# Side-chain swaps in a minibinder against an acyl-CoA thioesterase

A β-strand on a protein surface poses a problem of recognition. Its backbone offers hydrogen bonds, but these resemble those of any other strand, and water competes for them. A binder must pair with that backbone while also fitting the nonpolar and charged side chains around it. The target here, an acyl-CoA thioesterase from Acidobacteriota, presents such a site to a 66-residue minibinder. All structures and binding outcomes below come from computation rather than measurement.

Target sequence: MRDVRLPESSCTLRAEVWFRDLDAMGHVNNAVFFSYFEQVRTRYWLTLVGETPGERDLSRISFVVVHAECDYASPAYLGERLLIGCRITEVRRTSFVFEYKVVATEADSSDAAVRVVATGKSVQVLYSWSEKKPVPVSDELRKKIEAREGAGVKFRAG

Starting binder sequence: SYYRSRMDVKLEPARDPETGREVLVLPFRLEVTNLDTGRVRTYYYVEVISDDNGRITRRRVFEVES

Modelled complex:
């Protein structure tokens, strides 16, 4: 039985399934879930670095996704309510890993999670526009991540 | 699990030949596997990200094969 609980450190996003095509050829489902992942990891990042990005100050969102994957455990149906959570599970020298869980929730006031819909993972590289290259995850960022994730995150020497 | 998708991206700095502006070219390779049938579909597309005085603009998407 899949654990429907989101990790306590998760940043979360609610979504309702719209115009879902779940046929066996399935490509549309992938785009929707990667969009959910992008939205929730952006929220996580903004809460971590303490600024809301404007059109002219995008230096705070300076990572590029270099790998993403998603395992679809259960179809999502039109009108279903979803809760998408993410957290950082690993920090490397110039990159870090998000893990995601998507659950369907009750349509009543309880909002109880009832089913795992998908799980995912992405690898982001920290990138400097001024230097035109990947840059190390600073000690400051590592401390912020550790404060949020606690024992749930692994650090690699960098 | 009834589907699995996997996406890999390369980071390719480049220069827009018309504007001279530096851009980041991201060729994507997306594999979607139907776990019931074993069928795999592979999609390729390209995202271009521009930095215009701190304003990020994008995109171009084209599919090379299905």
């Amino acid at each position: 039985m899949r654990d429907v609980r989101l990790p306590e450190s998760s940043c979360t996003l609610r979504a309702e399934v719209w115009f879902r095509d779940l046929d066996a050829m399935g490509h549309v489902n992938n785009a929707v879930f990667f969009s959910y992942f992008e939205q929730v990891r952006t929220r996580y990042w903004l809460t971590l670095v303490g600024e809301t990005p404007g059109e002219r100050d995008l230096s705070r969102i300076s990572f590029v996704v270099v790998h993403a994957e998603c395992d679809y455990a259960s179809p999502a149906y039109l009108g279903e309510r979803l809760l998408i959570g993410c957290r950082i599970t690993e920090v490397r020298r110039t990159s870090f890993v998000f893990e995601y869980k998507v659950v369907a929730t009750e349509a009543d006031s309880s909002d109880a999670a009832v089913r795992v819909v998908a799980t995912g993972k992405s690898v982001q590289v920290l990138y400097s526009w001024s230097e035109k290259k990947p840059v190390p995850v600073s000690d400051e960022l590592r401390k912020k991540i550790e404060a949020r994730e606690g024992a749930g995150v692994k650090f690699r020497a960098g | 699990s009834y589907y699995r998708s996997r996406m890999d991206v390369k980071l390719e700095p480049a220069r827009d030949p018309e504007t001279g502006r530096e851009v980041l070219v991201l060729p994507f390779r997306l594999e979607v596997t139907n776990l019931d049938t074993g069928r795999v579909r592979t999609y390729y597309y390209v995202e271009v990200i521009s930095d215009d005085n701190g304003r990020i603009t994008r995109r171009r998407v084209f599919e090379v094969e299905s």

In the starting model, the binder's first strand pairs with the target's backbone at Val66, Ala68, Cys70 and Tyr72. Further along, binder side chains meet a patch formed by target Val64, Tyr127 and Trp129, with Lys132 nearby. Every swap is made in the binder, and each variant is compared with its parent, the best design up to that point.

## p.Tyr2Phe

Binder Tyr2 pairs its backbone with target Tyr72 and rests against that residue, Ala73, Ser74 and Pro75. The likely effect of p.Tyr2Phe is that binding gets weaker. The variant cannot be placed on the target with confidence, and the parent stays. Only a hydroxyl is removed, and since it has no identified hydrogen bond to the target, the contacts do not explain the loss.

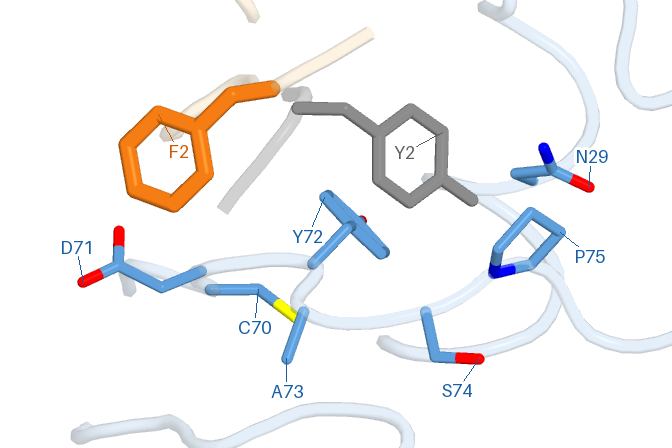
The p.Tyr2Phe variant laid onto the parent's pose near target Tyr72, Ala73, Ser74 and Pro75, with the old side chain gray, the new one orange and target residues blue. Only one of the repeated predictions is pictured each time, with dashes for its possible hydrogen bonds; the text goes by what most predictions agree on, which may be fewer bonds.

## p.Leu24Ser

Binder Leu24, in the third strand, lies against target Val64, Tyr127 and Trp129. As long as p.Leu24Ser is included, the binder is expected to underperform the parent. No reliable binding arrangement emerges, and the swap is dropped. A small, polar serine probably cannot cover the nonpolar surface that leucine buries.

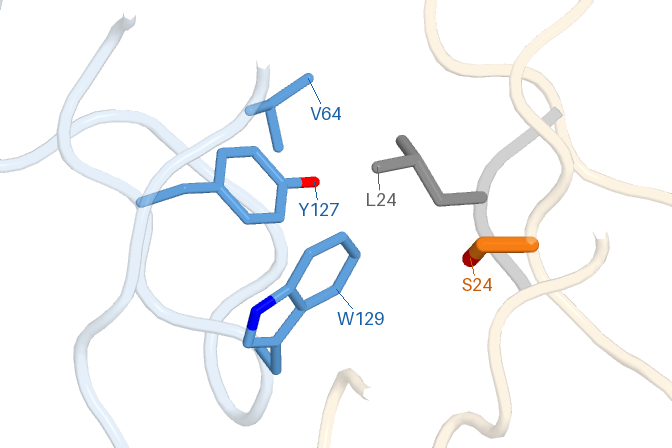
The p.Leu24Ser swap beside target Val64, Tyr127 and Trp129.

## p.Arg55Asn

Binder Arg55, in the fifth strand, has no steady contact with the target. Following p.Arg55Asn, predicted binding is reduced. The variant's placement is uncertain, and the parent is kept. No lost contact accounts for this, although asparagine removes a positive charge and generally suits strands less well.

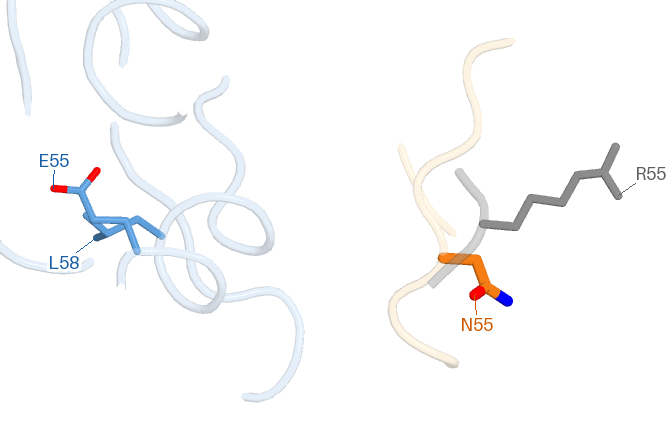
The p.Arg55Asn swap with target Glu55 and Leu58.

## p.Ser5Met

Binder Ser5 touches target Phe34, hydrogen-bonds to Tyr72 and pairs its backbone with Cys70. The likely effect of p.Ser5Met is that binding gets neither stronger nor weaker. Methionine keeps the pairing and the Phe34 contact and reaches target Asn30, but gives up the bond to Tyr72. Extra packing may offset the lost polar interaction. Serine stays.

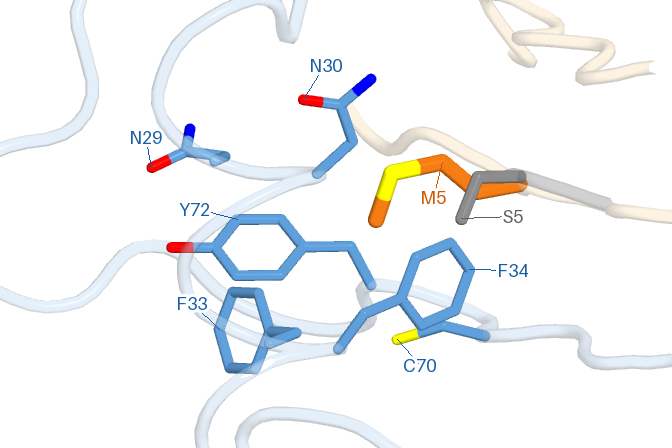
The p.Ser5Met swap among target Asn30, Phe34, Cys70 and Tyr72.

## p.Tyr3Ala

Binder Tyr3 pairs with and leans on target Tyr72, and also hydrogen-bonds to the backbone of target Gly26. With p.Tyr3Ala included, the binder is predicted to outbind the parent, and this variant becomes the new parent.

Alanine loses the Gly26 bond but keeps both interactions with Tyr72. Binder Ser1 now hydrogen-bonds to target Asp71, binder Ser5 presses on Tyr72 and binder Leu11 reaches Tyr127, while binder Arg4, Arg6 and Met7 lose some packing. Removing the bulky ring may let the strand settle more favorably.

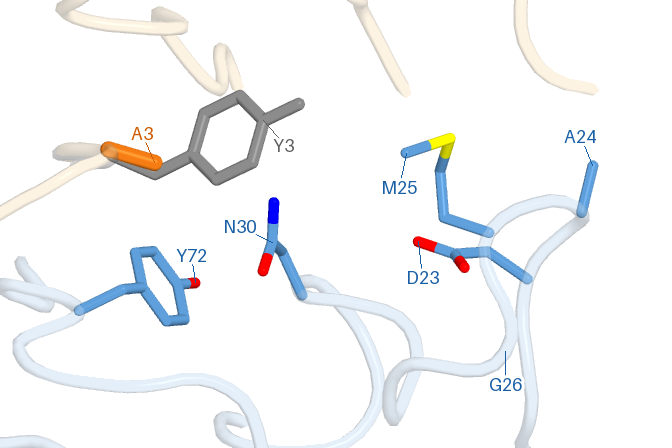
The p.Tyr3Ala swap near target Gly26, Asn30 and Tyr72.

## p.Ser5Asn + p.Tyr43Leu

Binder Ser5 is engaged with target Phe34, Cys70 and Tyr72, whereas binder Tyr43, in the fourth strand, makes no lasting target contact. Following p.Ser5Asn + p.Tyr43Leu, predicted binding is greatly reduced. The model finds no dependable complex, and both swaps are discarded. Size alone is an unlikely cause at position 5, which accepts methionine. Asparagine's polar amide may sit poorly among the aromatic rings, or losing Tyr43 may disturb the binder's fold; the effects cannot be separated.

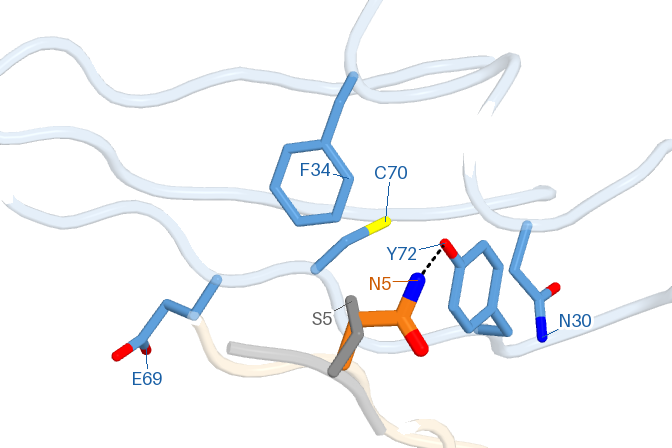
The p.Ser5Asn swap with target Phe34, Cys70 and Tyr72.

## p.Val9Met

Binder Val9 meets target Val66 through both backbone hydrogen bonds and packing. The likely effect of p.Val9Met is that binding gets weaker, so valine is retained. Methionine preserves those interactions and adds target Val64 and Val65, and binder Arg6 returns to target His67. Broader contact need not be better: β-branched valine probably holds the end of the strand in shape more effectively than a flexible side chain.

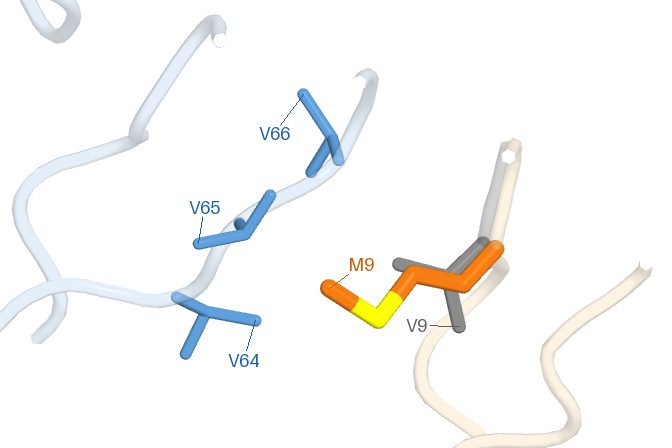
The p.Val9Met swap against target Val64, Val65 and Val66.

## p.Glu22Asp

Binder Glu22, in the third strand, lies along target Lys132 and forms a salt bridge with it. With p.Glu22Asp in place, the binder is expected to outbind the parent by a wide margin, and the swap is carried forward.

Aspartate keeps the salt bridge and now touches target Trp129. Binder Arg6, Met7 and Val9 gain packing on target His67, Ala68 and Val65, respectively, while binder Leu30 leaves target Ala31. Being one methylene shorter, aspartate may draw the surfaces closer and lose less flexibility on forming the ion pair.

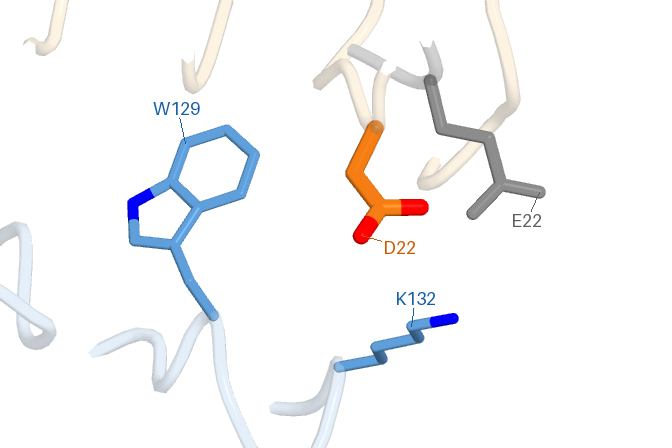
The p.Glu22Asp swap beside target Trp129 and Lys132.

## p.Asp51Pro

In the parent, binder Asp51 of the fourth strand touches target Trp129 and forms a salt bridge with Arg60. Following p.Asp51Pro, predicted binding is essentially unaltered, and the parent stands. Proline still meets Trp129, but the salt bridge disappears, as does the contact of binder Met7 with target Phe34. The ion pair apparently contributes little, perhaps because water solvates the separate charges nearly as well.

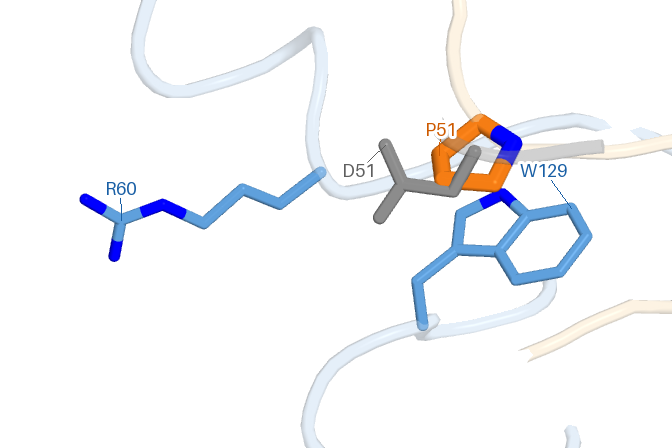
The p.Asp51Pro swap near target Arg60 and Trp129.

## p.Ile56Leu

Binder Ile56, in the fifth strand, rests on target Trp129. The likely effect of p.Ile56Leu is that binding gets weaker, and this variant is set aside. Leucine still reaches Trp129, and binder Leu11 gains target Val66 but loses Tyr127. Binder Met7 and Val9 also part from target Phe34 and Val65. Moving the side chain's branch point seems to shift packing well beyond the swap, at least in this parent.

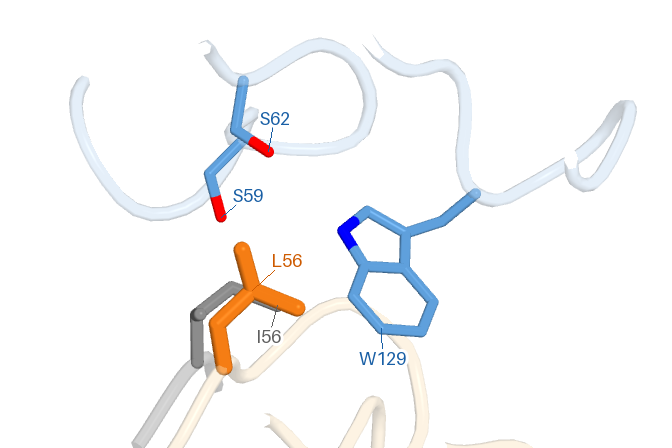
The p.Ile56Leu swap with target Ser59, Ser62 and Trp129.

## p.Phe28Thr + p.Ile56Leu

Binder Phe28, in the third strand, has no persistent target contact, while binder Ile56 lies on target Trp129. As long as p.Phe28Thr + p.Ile56Leu is included, the binder is predicted to outbind the parent. Both swaps pass into the new parent.

Thr28 makes no steady contact either, and Leu56 stays on Trp129. Binder Leu24 gains packing on target Val64, while binder Val9 loses Val65. Because p.Ile56Leu alone is unfavorable in the same parent, p.Phe28Thr makes the difference when Leu56 is present. It presumably acts through the binder's own structure, threonine being a good strand former, but is untested alone.

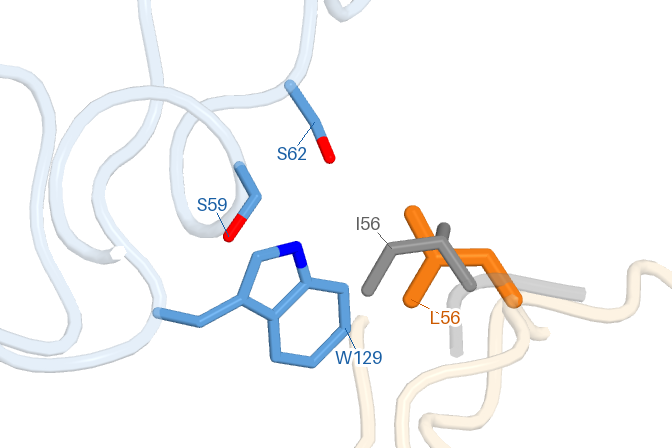
The p.Ile56Leu swap of this pair, with target Ser59, Ser62 and Trp129.

## p.Val9Glu

Binder Val9 still pairs with and packs against target Val66. Following p.Val9Glu, modelled binding is reduced, so valine remains. Glutamate maintains both interactions and adds target Val65, but brings a charge beside nonpolar side chains. As methionine also fares worse, the shared cause may be the loss of a compact, β-branched residue.

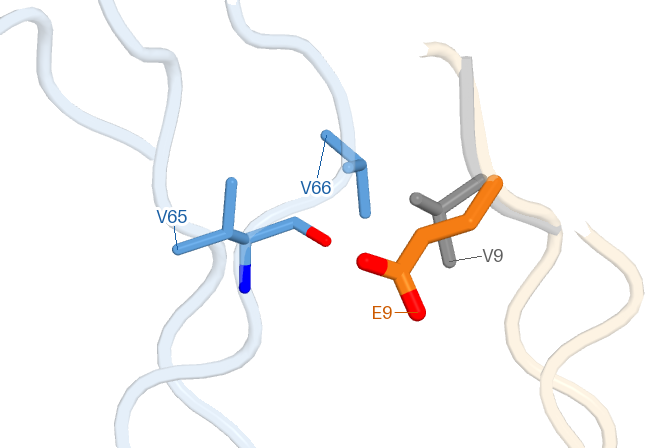
The p.Val9Glu swap against target Val65 and Val66.

## p.Val23Ile

Binder Val23, in the third strand, only grazes target Trp129. The likely effect of p.Val23Ile is that binding stays about the same. Isoleucine's contact is equally marginal, suggesting that the extra carbon buries little target surface. The parent is unchanged.

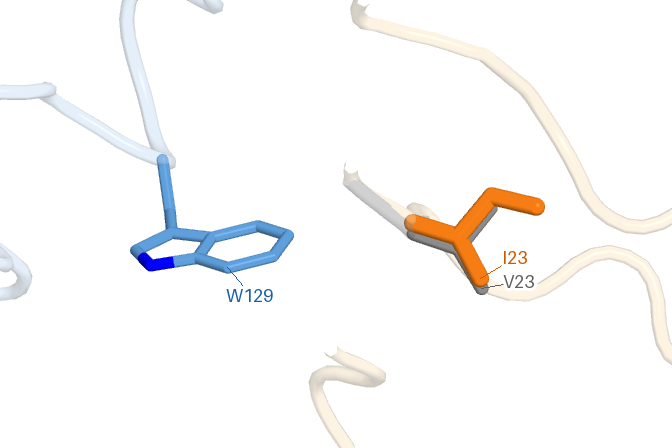
The p.Val23Ile swap near target Trp129.

## p.Arg6Glu

Binder Arg6 lies against target His67. With p.Arg6Glu included, the binder is expected to track the parent closely, and the swap is not adopted. Glutamate keeps the His67 contact but sits near the like charge of target Glu69. Binder Arg4 moves its salt bridge from target Asp71 to Glu69, which may cushion the repulsion.

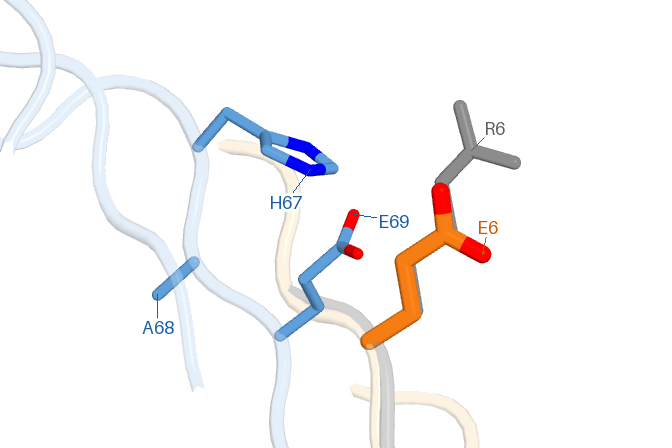
The p.Arg6Glu swap beside target His67, Ala68 and Glu69.

## p.Tyr2Pro + p.Leu24Tyr

Binder Tyr2 pairs with target Tyr72 and covers the stretch through Pro75; binder Leu24 sits on target Val64, Tyr127 and Trp129. Following p.Tyr2Pro + p.Leu24Tyr, predicted binding is sharply reduced. No convincing pose is obtained, and neither swap is kept. Proline lacks both the aromatic ring and a backbone NH for strand pairing, while tyrosine may crowd the space that leucine fills. Either or both could be responsible.

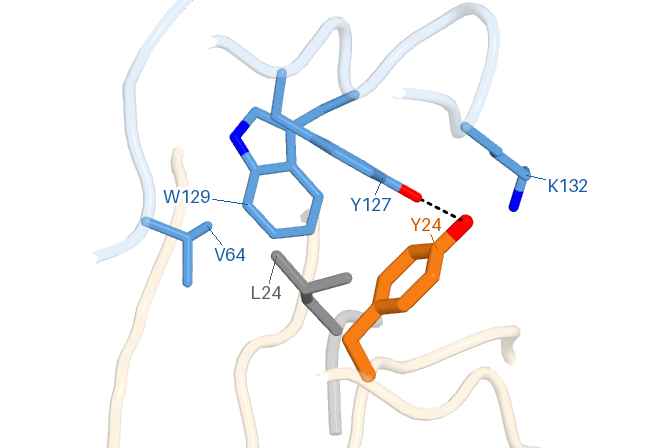
The p.Leu24Tyr swap among target Val64, Tyr127, Trp129 and Lys132.

## p.Val32Ile

Binder Val32, in the third strand, makes only glancing contact with target Asn30. The likely effect of p.Val32Ile is that binding neither strengthens nor weakens. Isoleucine also just brushes Asn30, so this conservative change probably lies too far out to matter. Valine is kept.

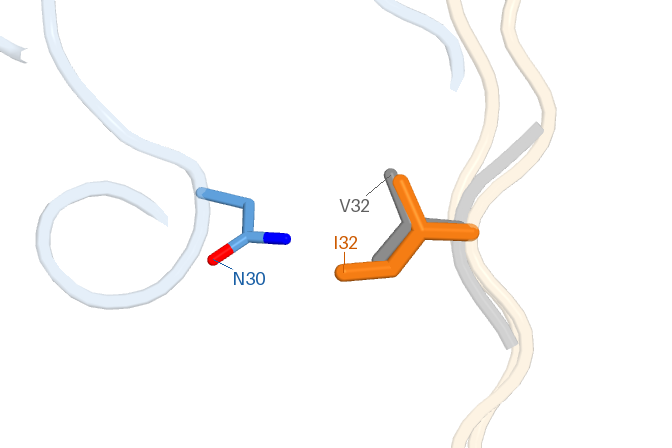
The p.Val32Ile swap near target Asn30.

## p.Arg6Met + p.Asp51Leu

Binder Arg6 touches target His67, and binder Asp51 meets target Trp129 and forms an ion pair with Arg60. Carrying p.Arg6Met + p.Asp51Leu, the binder is predicted to stay level with the parent, which is retained. Met6 remains on His67, and Leu51 packs against both Arg60 and Trp129, while binder Leu24 loses target Val64. Neither charge appears essential, in agreement with the single swaps at these positions.

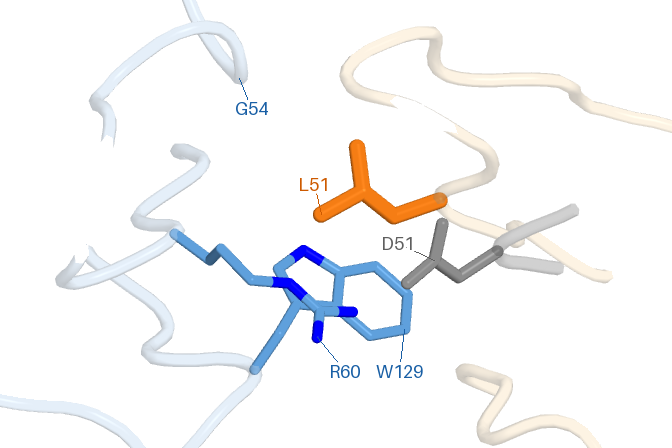
The p.Asp51Leu swap with target Gly54, Arg60 and Trp129.

## p.Lys10Glu

Binder Lys10, in the loop after the first strand, forms no regular contact with the target. Following p.Lys10Glu, computed binding is practically unaltered, and lysine stays. Glutamate also remains clear of the target, which probably explains why reversing the charge matters so little.

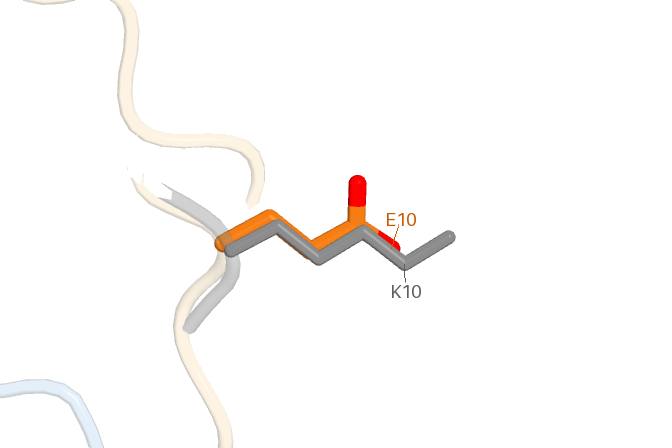
The p.Lys10Glu swap, with no target residue close enough to be drawn.

## p.Arg6Lys

Binder Arg6 again starts out against target His67. The likely effect of p.Arg6Lys is no appreciable change in binding, and the parent is kept. Lysine leaves His67 and only skims target Ala68 and Glu69, suggesting that the packing at this position adds little.

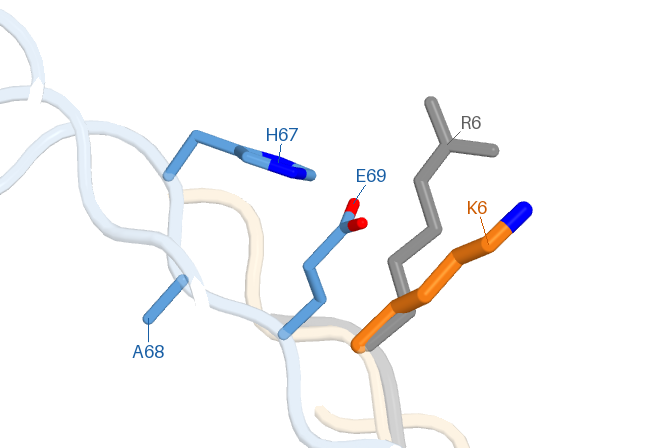
The p.Arg6Lys swap beside target His67, Ala68 and Glu69.

## The final design and what the target favors

The best design carries p.Tyr3Ala + p.Glu22Asp + p.Phe28Thr + p.Ile56Leu. It is predicted to bind far better than the starting design, and its interface is modelled with confidence.

Final binder sequence: SYARSRMDVKLEPARDPETGRDVLVLPTRLEVTNLDTGRVRTYYYVEVISDDNGRLTRRRVFEVES

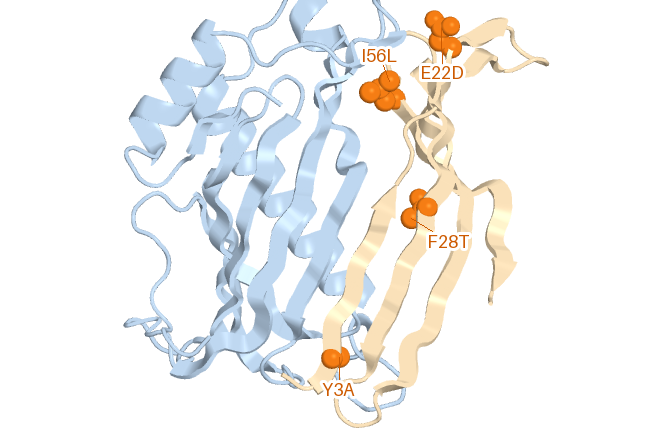
The whole final complex, with the target pale blue, the binder pale orange and side chains that differ from the start as orange spheres.

The predictions favor a binder whose first strand pairs, through positions 2, 3, 5, 7 and 9, with target Tyr72, Cys70, Ala68 and Val66. They prefer tyrosine at position 2, a small alanine at 3 and a compact, β-branched valine at 9, while serine and methionine serve equally at 5.

At the second patch, they favor a short acidic side chain at binder position 22, facing target Lys132 and Trp129, and leucine at 24 against Val64, Tyr127 and Trp129. Binder Leu11, Leu26, Ile49 and Leu56 complete this nonpolar cover, although Leu56 is supported only together with Thr28. Binder positions 6, 10, 23, 32 and 51 tolerate the swaps tried.

The predictions argue against longer, flexible side chains at binder position 9, a small polar one at 24, and removing the hydroxyl of Tyr2. Both strongly unfavorable pairs, p.Ser5Asn + p.Tyr43Leu and p.Tyr2Pro + p.Leu24Tyr, are best avoided. Residues without steady target contact also need care, since replacing binder Arg55 with asparagine lowers predicted binding.